Side-chain changes in a minibinder against a RiboL-PSP-HEPN domain-containing protein

The starting design is a 64-residue minibinder that lays its two helices against a largely helical surface of its target, a RiboL-PSP-HEPN domain-containing protein. All structures and binding effects described here come from computation, not measurement.

Target sequence: MGYDLYDAQYDQYMDEMYSNIEEELREELYEEHRDQAIEEFIFERMQSYYRQKPDLAENAIKFLRKSKALLEVDPTVSLIYAAISTEVLIKSVLLKPIVYGMVHNEYAAEMISSGLLKQSGIDRFKDLVFDVIDENVDLGCSINEYKRQQSSETLWRERDNIQRLRNKIMHAANECSSEDAQQAIDITVEFVSIIVAVIRNFSLDLSSEGLVIDYVDPNQQSLF

Starting design: MDIDVLIYVINETIKAIIFLTKKLIENEEKGDSEEEVKRRKRLRRKIGYYTKLLKALLEVYEDM

Predicted complex (target, then binder):
């Protein structure tokens, strides 16, 4: 009687990763390369990431458009799409570039950004996200204290409330009002505005479809 | 998430903090010119970023 204790694909992946990491760690020049990468500005590495991955916000914008289209027809699904859009925005447009800017080993940076952020909520990384937003966008206060116009709660608290409502819908088959769905859309739109401001600080812009493009100088536009 | 990749990144983050702290200490011996003050501010900000990343990674590790 034989048996197979392994997923052959998983075992091959693990063996390759161990070999790659071990070899890199044993190189005498490894520390010198790491020191050079750390001396680079995180700003420059994040800018490079945005240019290499210009479609990183596309899915989030697509979910937001679906949310808006469903608002009157199915508010519950509308809220779910808006909540997903907010989470994809923060993970794909902020956290992944931040991790890439900080983790010099490109293989490890990809593994962390793809696996860790997919499995964990963004709350563990929120202090890092807050610091990067606060450095790159002038909201008049910290993002952690920022409130939408006429809101009694901070934007981040509103996000938490919408994520909890989404979880109730998903697990207990609850429904939401169109007012709840509209709030989720408004919160997502506010995060889009903040993210556009962050991207503009890197001398880039975000198209209406969620593509990273070069910043267009308004004075240059007047010549055409 | 593979725990060995997580441990690797935790260690690299610690090494980055140590390196940047050493650079900050060396720079503090160079006086207070406008350029040196700007460099120290940048170094402290990078240290802060890596410290917050380390905290997040350690919390993930604790939950695994």
């Amino acid at each position: 009687m034989g048996y197979d204790l392994y997923d052959a694909q998983y075992d091959q992946y693990m063996d390759e990763m161990y070999s790659n990491i071990e070899e890199e760690l044993r190189e005498e020049l490894y520390e010198e390369h790491r020191d050079q990468a750390i001396e680079e500005f995180i700003f420059e590495r994040m800018q490079s990431y945005y240019r290499q991955k210009p479609d990183l916000a596309e899915n989030a914008i697509k979910f937001l458009r679906k949310s808006k289209a469903l608002l009157e027809v199915d508010p519950t699904v509308s809220l779910i799409y808006a909540a997903i859009s907010t989470e994809v925005l923060i993970k794909s447009v902020l956290l992944k570039p931040i991790v890439y800017g900080m983790v010099h080993n490109e293989y490890a940076a990809e593994m962390i950004s793809s696996g860790l952020l997919k499995q964990s909520g963004i709350d563990r990384f929120k202090d890092l996200v807050f610091d990067v937003i606060d450095e790159n966008v002038d909201l008049g206060c910290s993002i952690n204290e920022y409130k939408r116009q006429q809101s009694s709660e901070t934007l981040w608290r509103e996000r938490d409330n919408i994520q909890r409502l989404r979880n109730k819908i998903m697990h207990a088959a609850n429904e939401c009002s169109s007012e709840d769905a509209q709030q989720a859309i408004d919160i997502t739109v506010e995060f889009v505005s903040i993210i556009v401001a962050v991207i503009r600080n890197f001398s880039l812009d975000l198209s209406s479809e969620g593509l990273v493009i070069d910043y267009v100088d308004p004075n240059q536009q007047s010549l055409f | 998430m593979d725990i060995d990749v997580l441990i690797y990144v935790i260690n690299e983050t610690i090494k980055a903090i140590i390196f940047l702290t050493k650079k900050l200490i060396e720079n503090e011996e160079k006086g207070d010119s406008e350029e040196e003050v700007k460099r120290r501010k940048r170094l402290r900000r990078k240290i802060g970023y890596y410290t917050k990343l380390l905290k997040a990674l350690l919390e993930v590790y604790e939950d695994m």

On the binder's first helix, Val5, Tyr8 and Val9 rest on the target between Val103 and Ile112, while Ala16, Phe19 and Leu20 gather around target Ile38. On the second, Tyr49 and Leu53 share a hydrophobic patch that includes target Met102 and Leu128, bordered by salt bridges. Each variant is made from, and compared with, the best design so far, called the reference.

Problem: Is changing binder Glu59 to Asp likely to strengthen binding?

Solution: No, it is probably neutral, and the start remains the reference. Glu59, on the second helix, only grazes target Arg124. Asp makes a backbone hydrogen bond with that arginine, but binder Ala56 loses its contact with it, so the small differences may cancel.

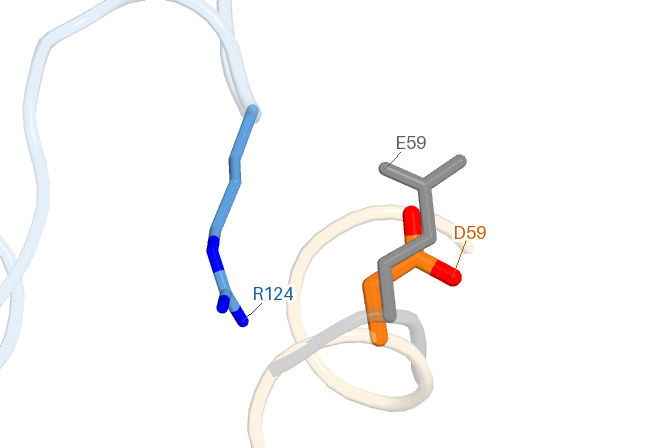
Glu59 to Asp beside target Arg124, with the old side chain gray, the new one orange and the target blue. Only one of the repeated predictions is pictured each time, with dashes for its possible hydrogen bonds; the description keeps to bonds found in a majority of the models.

Problem: In what direction, if any, would changing binder Tyr49 to Leu move binding?

Solution: Sharply upward, by prediction, and this becomes the reference. Tyrosine touches target Ile42, Met102, Leu128 and Asp131; leucine here keeps the hydrophobic partners. Elsewhere, binder Tyr50 gains a hydrogen bond to target His104, and binder Met1 and Glu59 settle against target Gly115 and Arg124, respectively. The smaller, wholly nonpolar side chain may let the helix seat better.

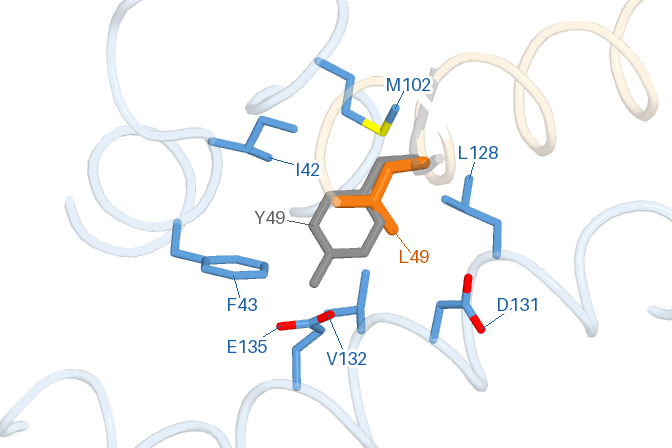
Tyr49 to Leu among target Ile42, Met102, Leu128 and Asp131.

Problem: Is changing binder Ala56 to Gly affinity-enhancing, affinity-reducing or neutral?

Solution: Affinity-enhancing in the model, so Gly56 joins Leu49 in the reference. Alanine rests on target Arg124 and Phe125, which glycine scarcely reaches. The hydrogen bond to target His104 goes, but binder Leu53 recovers a contact with Phe125 that it had at the start. Glycine usually costs helix stability, yet here it may allow a closer approach.

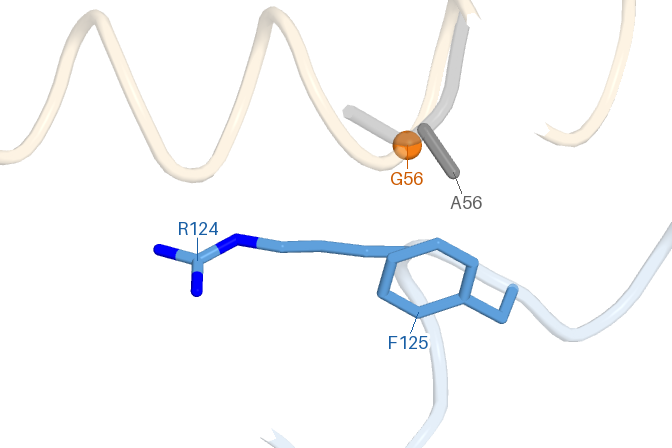
Ala56 to Gly opposite target Arg124 and Phe125.

Problem: Does changing binder Gly56 to Val weaken or strengthen binding?

Solution: It weakens predicted binding, and glycine stays. Valine reaches target Leu116, Arg124 and Phe125, but binder Phe19, Leu49 and Leu53 lose their respective contacts with target Ile38, Leu128 and Phe125. It seems to act as a wedge, gaining contacts at the expense of others.

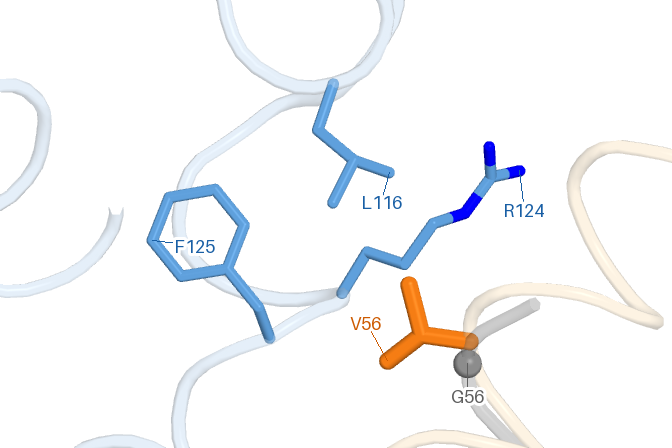
Gly56 to Val with target Leu116, Arg124 and Phe125.

Problem: How would you characterise the effect of changing binder Ala16 to Thr?

Solution: Neutral: computed binding is about the same, and the reference keeps alanine. Either residue rests on target Ile38 from the first helix, although with threonine binder Leu49 loses touch with target Met102. The extra atoms apparently fit without finding a new partner.

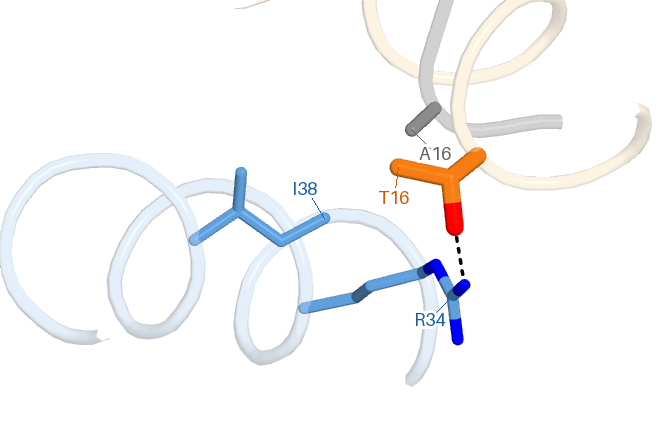
Ala16 to Thr near target Arg34 and Ile38.

Problem: Is changing binder Asp63 to Pro likely to strengthen binding?

Solution: No, it is predicted to weaken it, so Asp63 stays. Near the end of the second helix, aspartate forms a salt bridge with target Arg124, whereas proline only brushes it. The missing charge is the likely cost, and proline may also disturb the helix end.

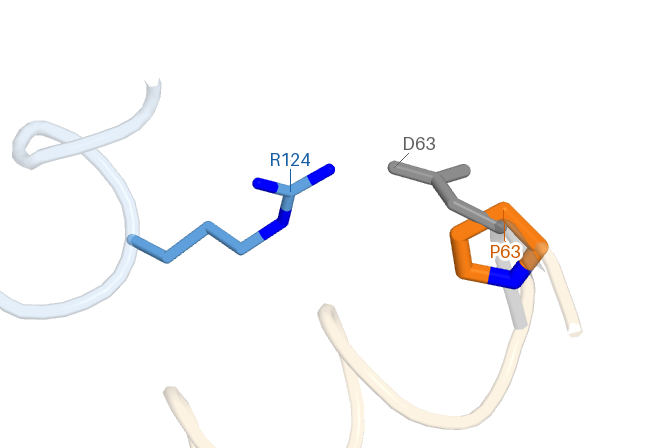
Asp63 to Pro beside target Arg124.

Problem: In what direction, if any, would changing binder Glu28 to Ile move binding?

Solution: In neither; modelled binding stays put, as does the reference. Neither side chain at this first-helix position holds a lasting contact with the target, which probably explains why so different a chemistry matters so little.

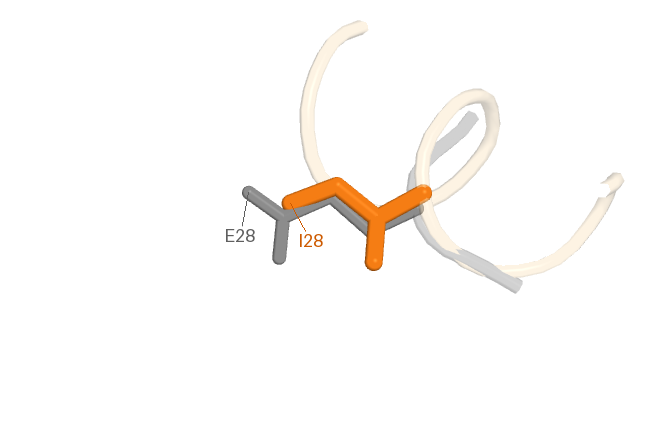
Glu28 to Ile, with no target residue near enough to show.

Problem: Would you class changing binder Leu49 to Glu as affinity-enhancing, affinity-reducing or neutral?

Solution: Strongly affinity-reducing, by prediction, and leucine is retained. In the reference, leucine lies against target Met102, Leu128 and Asp131. The variant cannot be placed reliably, so its contacts are unknown. Burying a negative charge among hydrophobic residues and beside an aspartate is plausibly expensive.

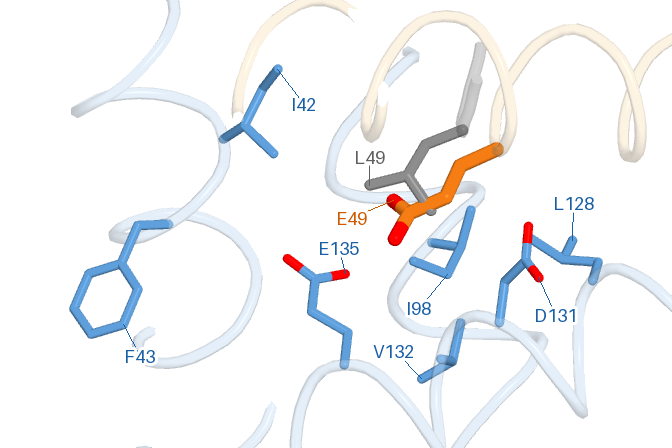
Leu49 to Glu with target Ile42, Phe43, Leu128 and Asp131.

Problem: Does changing binder Gly56 to Lys weaken or strengthen binding?

Solution: It greatly weakens expected binding, and the reference stands. Glycine sits just short of target Arg124 and Phe125; with lysine, no dependable bound arrangement emerges. A long side chain probably lacks room here, and its positive charge may also repel the arginine.

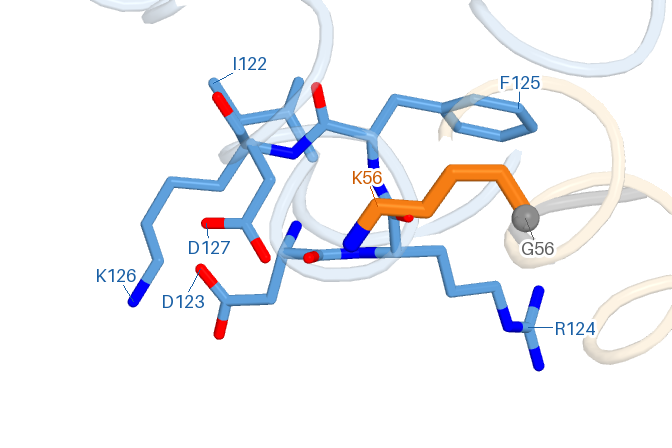
Gly56 to Lys, laid onto the reference's pose, near target Arg124, Phe125 and Asp127.

Problem: How would you characterise the effect of changing binder Lys52 to Thr?

Solution: Very unfavourable: predicted binding suffers badly, so lysine stays. From the second helix, it lies along target Asp127 and Leu128 and forms a salt bridge with Asp131. Threonine still touches the first two but offers Asp131 only a hydrogen bond, and binder Leu49 slips off Leu128. A salt bridge gained between binder Lys55 and Asp127 does not compensate, suggesting that both charge and reach matter at position 52.

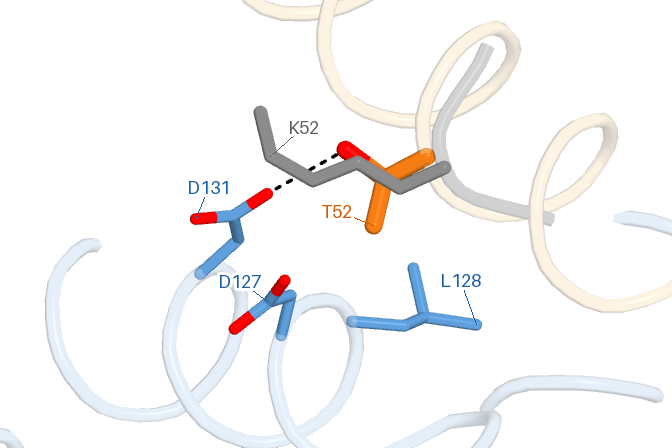
Lys52 to Thr facing target Asp127, Leu128 and Asp131.

Problem: Is changing binder Leu49 to Ile likely to strengthen binding?

Solution: No, it is expected to weaken it greatly, and Leu49 remains. Leucine's fit against target Met102, Leu128 and Asp131 gives way to a complex too uncertain to interpret. Isoleucine is equally large and also nonpolar, but branches nearer the backbone. Together with tyrosine and glutamate, it suggests a site that selects for shape as well as hydrophobicity.

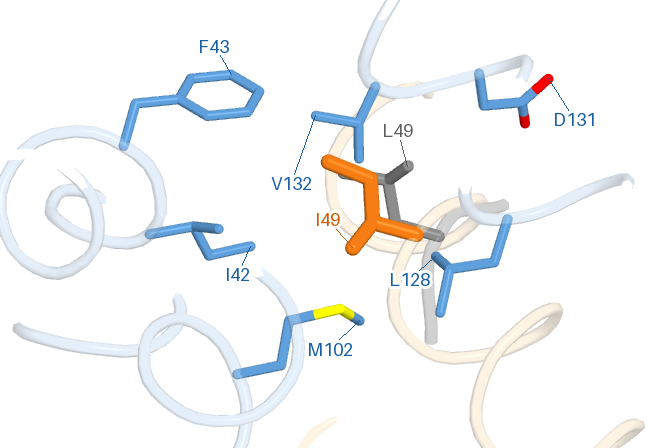
Leu49 to Ile, laid onto the reference's pose, among target Ile42, Met102, Leu128 and Asp131.

Problem: In what direction, if any, would changing binder Arg39 to His move binding?

Solution: In neither, according to the prediction, and arginine is kept. Its salt bridge from the second helix to target Glu39 disappears, and histidine finds no steady partner, while binder Tyr50 regains its hydrogen bond to target His104. The two may offset each other, or the bridge may be worth little.

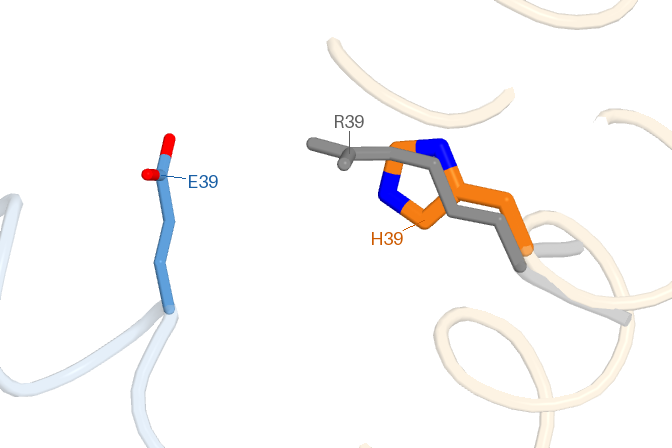
Arg39 to His near target Glu39.

Problem: Is changing binder Arg45 to Phe affinity-enhancing, affinity-reducing or neutral?

Solution: Affinity-enhancing, as computed, and Phe45 enters the reference. Arginine, on the second helix, forms a salt bridge with target Glu135. Phenylalanine gives up that pairing but still touches Glu135, and adds target Phe43 and Asp131. Extending the hydrophobic contact to an aromatic neighbour seems to be worth more than the charge pair.

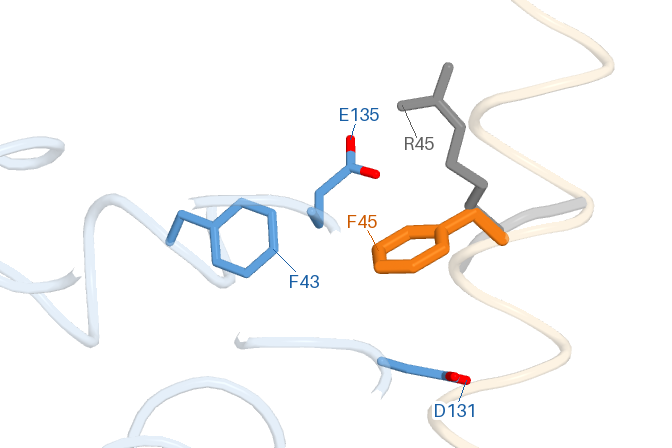
Arg45 to Phe with target Phe43, Asp131 and Glu135.

Problem: Does changing binder Leu53 to Ala weaken or strengthen binding?

Solution: It weakens modelled binding severely, so leucine stays. Leucine spans target Met102, Phe125 and Leu128, whereas alanine reaches only Met102. More distant contacts also go, including the salt bridge from binder Glu12 to target Arg34. Shortening this side chain probably leaves a hollow in the heart of the interface.

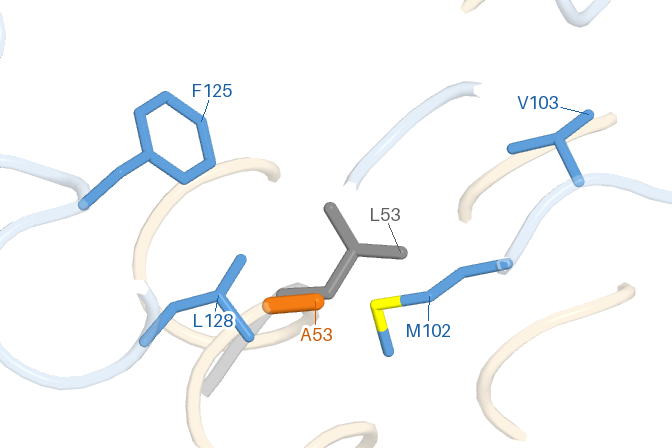
Leu53 to Ala among target Met102, Val103, Phe125 and Leu128.

Problem: How would you characterise the effect of changing binder Gly56 to Ser?

Solution: Unfavourable: predicted binding suffers, and glycine is retained. Serine presses on target Arg124 and Phe125, which glycine only skims, and hydrogen-bonds to the Arg124 backbone. Binder Glu59 also gains a salt bridge to Arg124. Yet binder Leu53 and Leu57 both lose Phe125, suggesting that even a small side chain here holds the helix away.

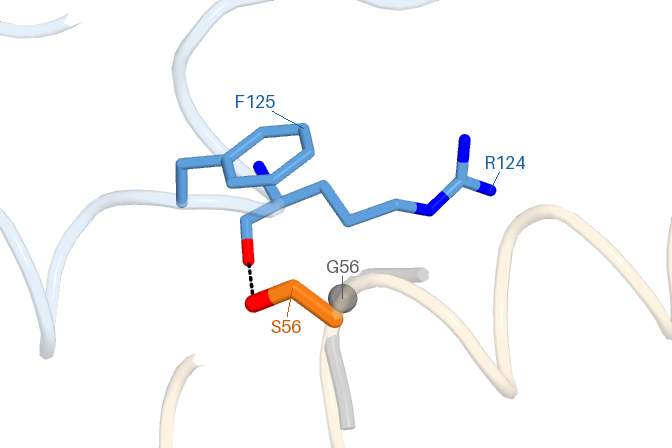
Gly56 to Ser opposite target Arg124 and Phe125.

The best design overall carries Tyr49 to Leu, Ala56 to Gly and Arg45 to Phe. It is predicted to bind far better than the start, and its interface is modelled with confidence.

Final design: MDIDVLIYVINETIKAIIFLTKKLIENEEKGDSEEEVKRRKRLRFKIGLYTKLLKGLLEVYEDM

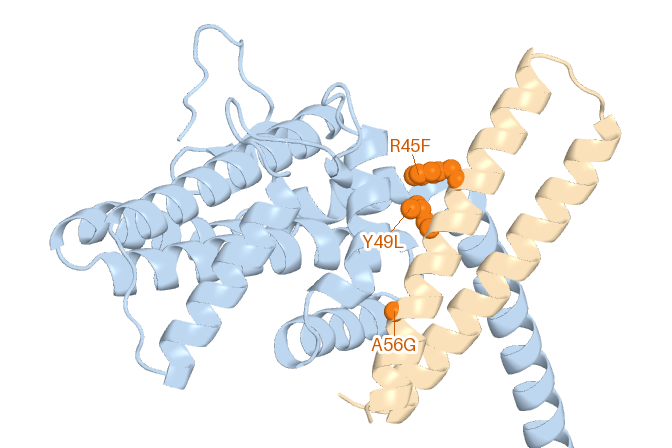
The final complex, with the target pale blue, the binder pale orange and side chains that differ from the start as orange spheres.

What, then, does this target want? The predictions favour a second helix seated closely on target Met102, Phe125 and Leu128, with leucines at binder positions 49 and 53, glycine at 56 to leave room, and phenylalanine at 45 to reach target Phe43. Around that core, they favour binder Lys52 paired with target Asp131 and binder Asp63 with target Arg124. The first helix adds hydrophobic contacts around target Ile38 and Ile112, though these variants hardly test them.

The changes tried at binder positions 16, 28, 39 and 59 make little predicted difference. What the predictions advise against is an aromatic, acidic or beta-branched residue at 49, a shortened side chain at 53, anything larger than glycine at 56, and giving up the salt bridges at 52 and 63.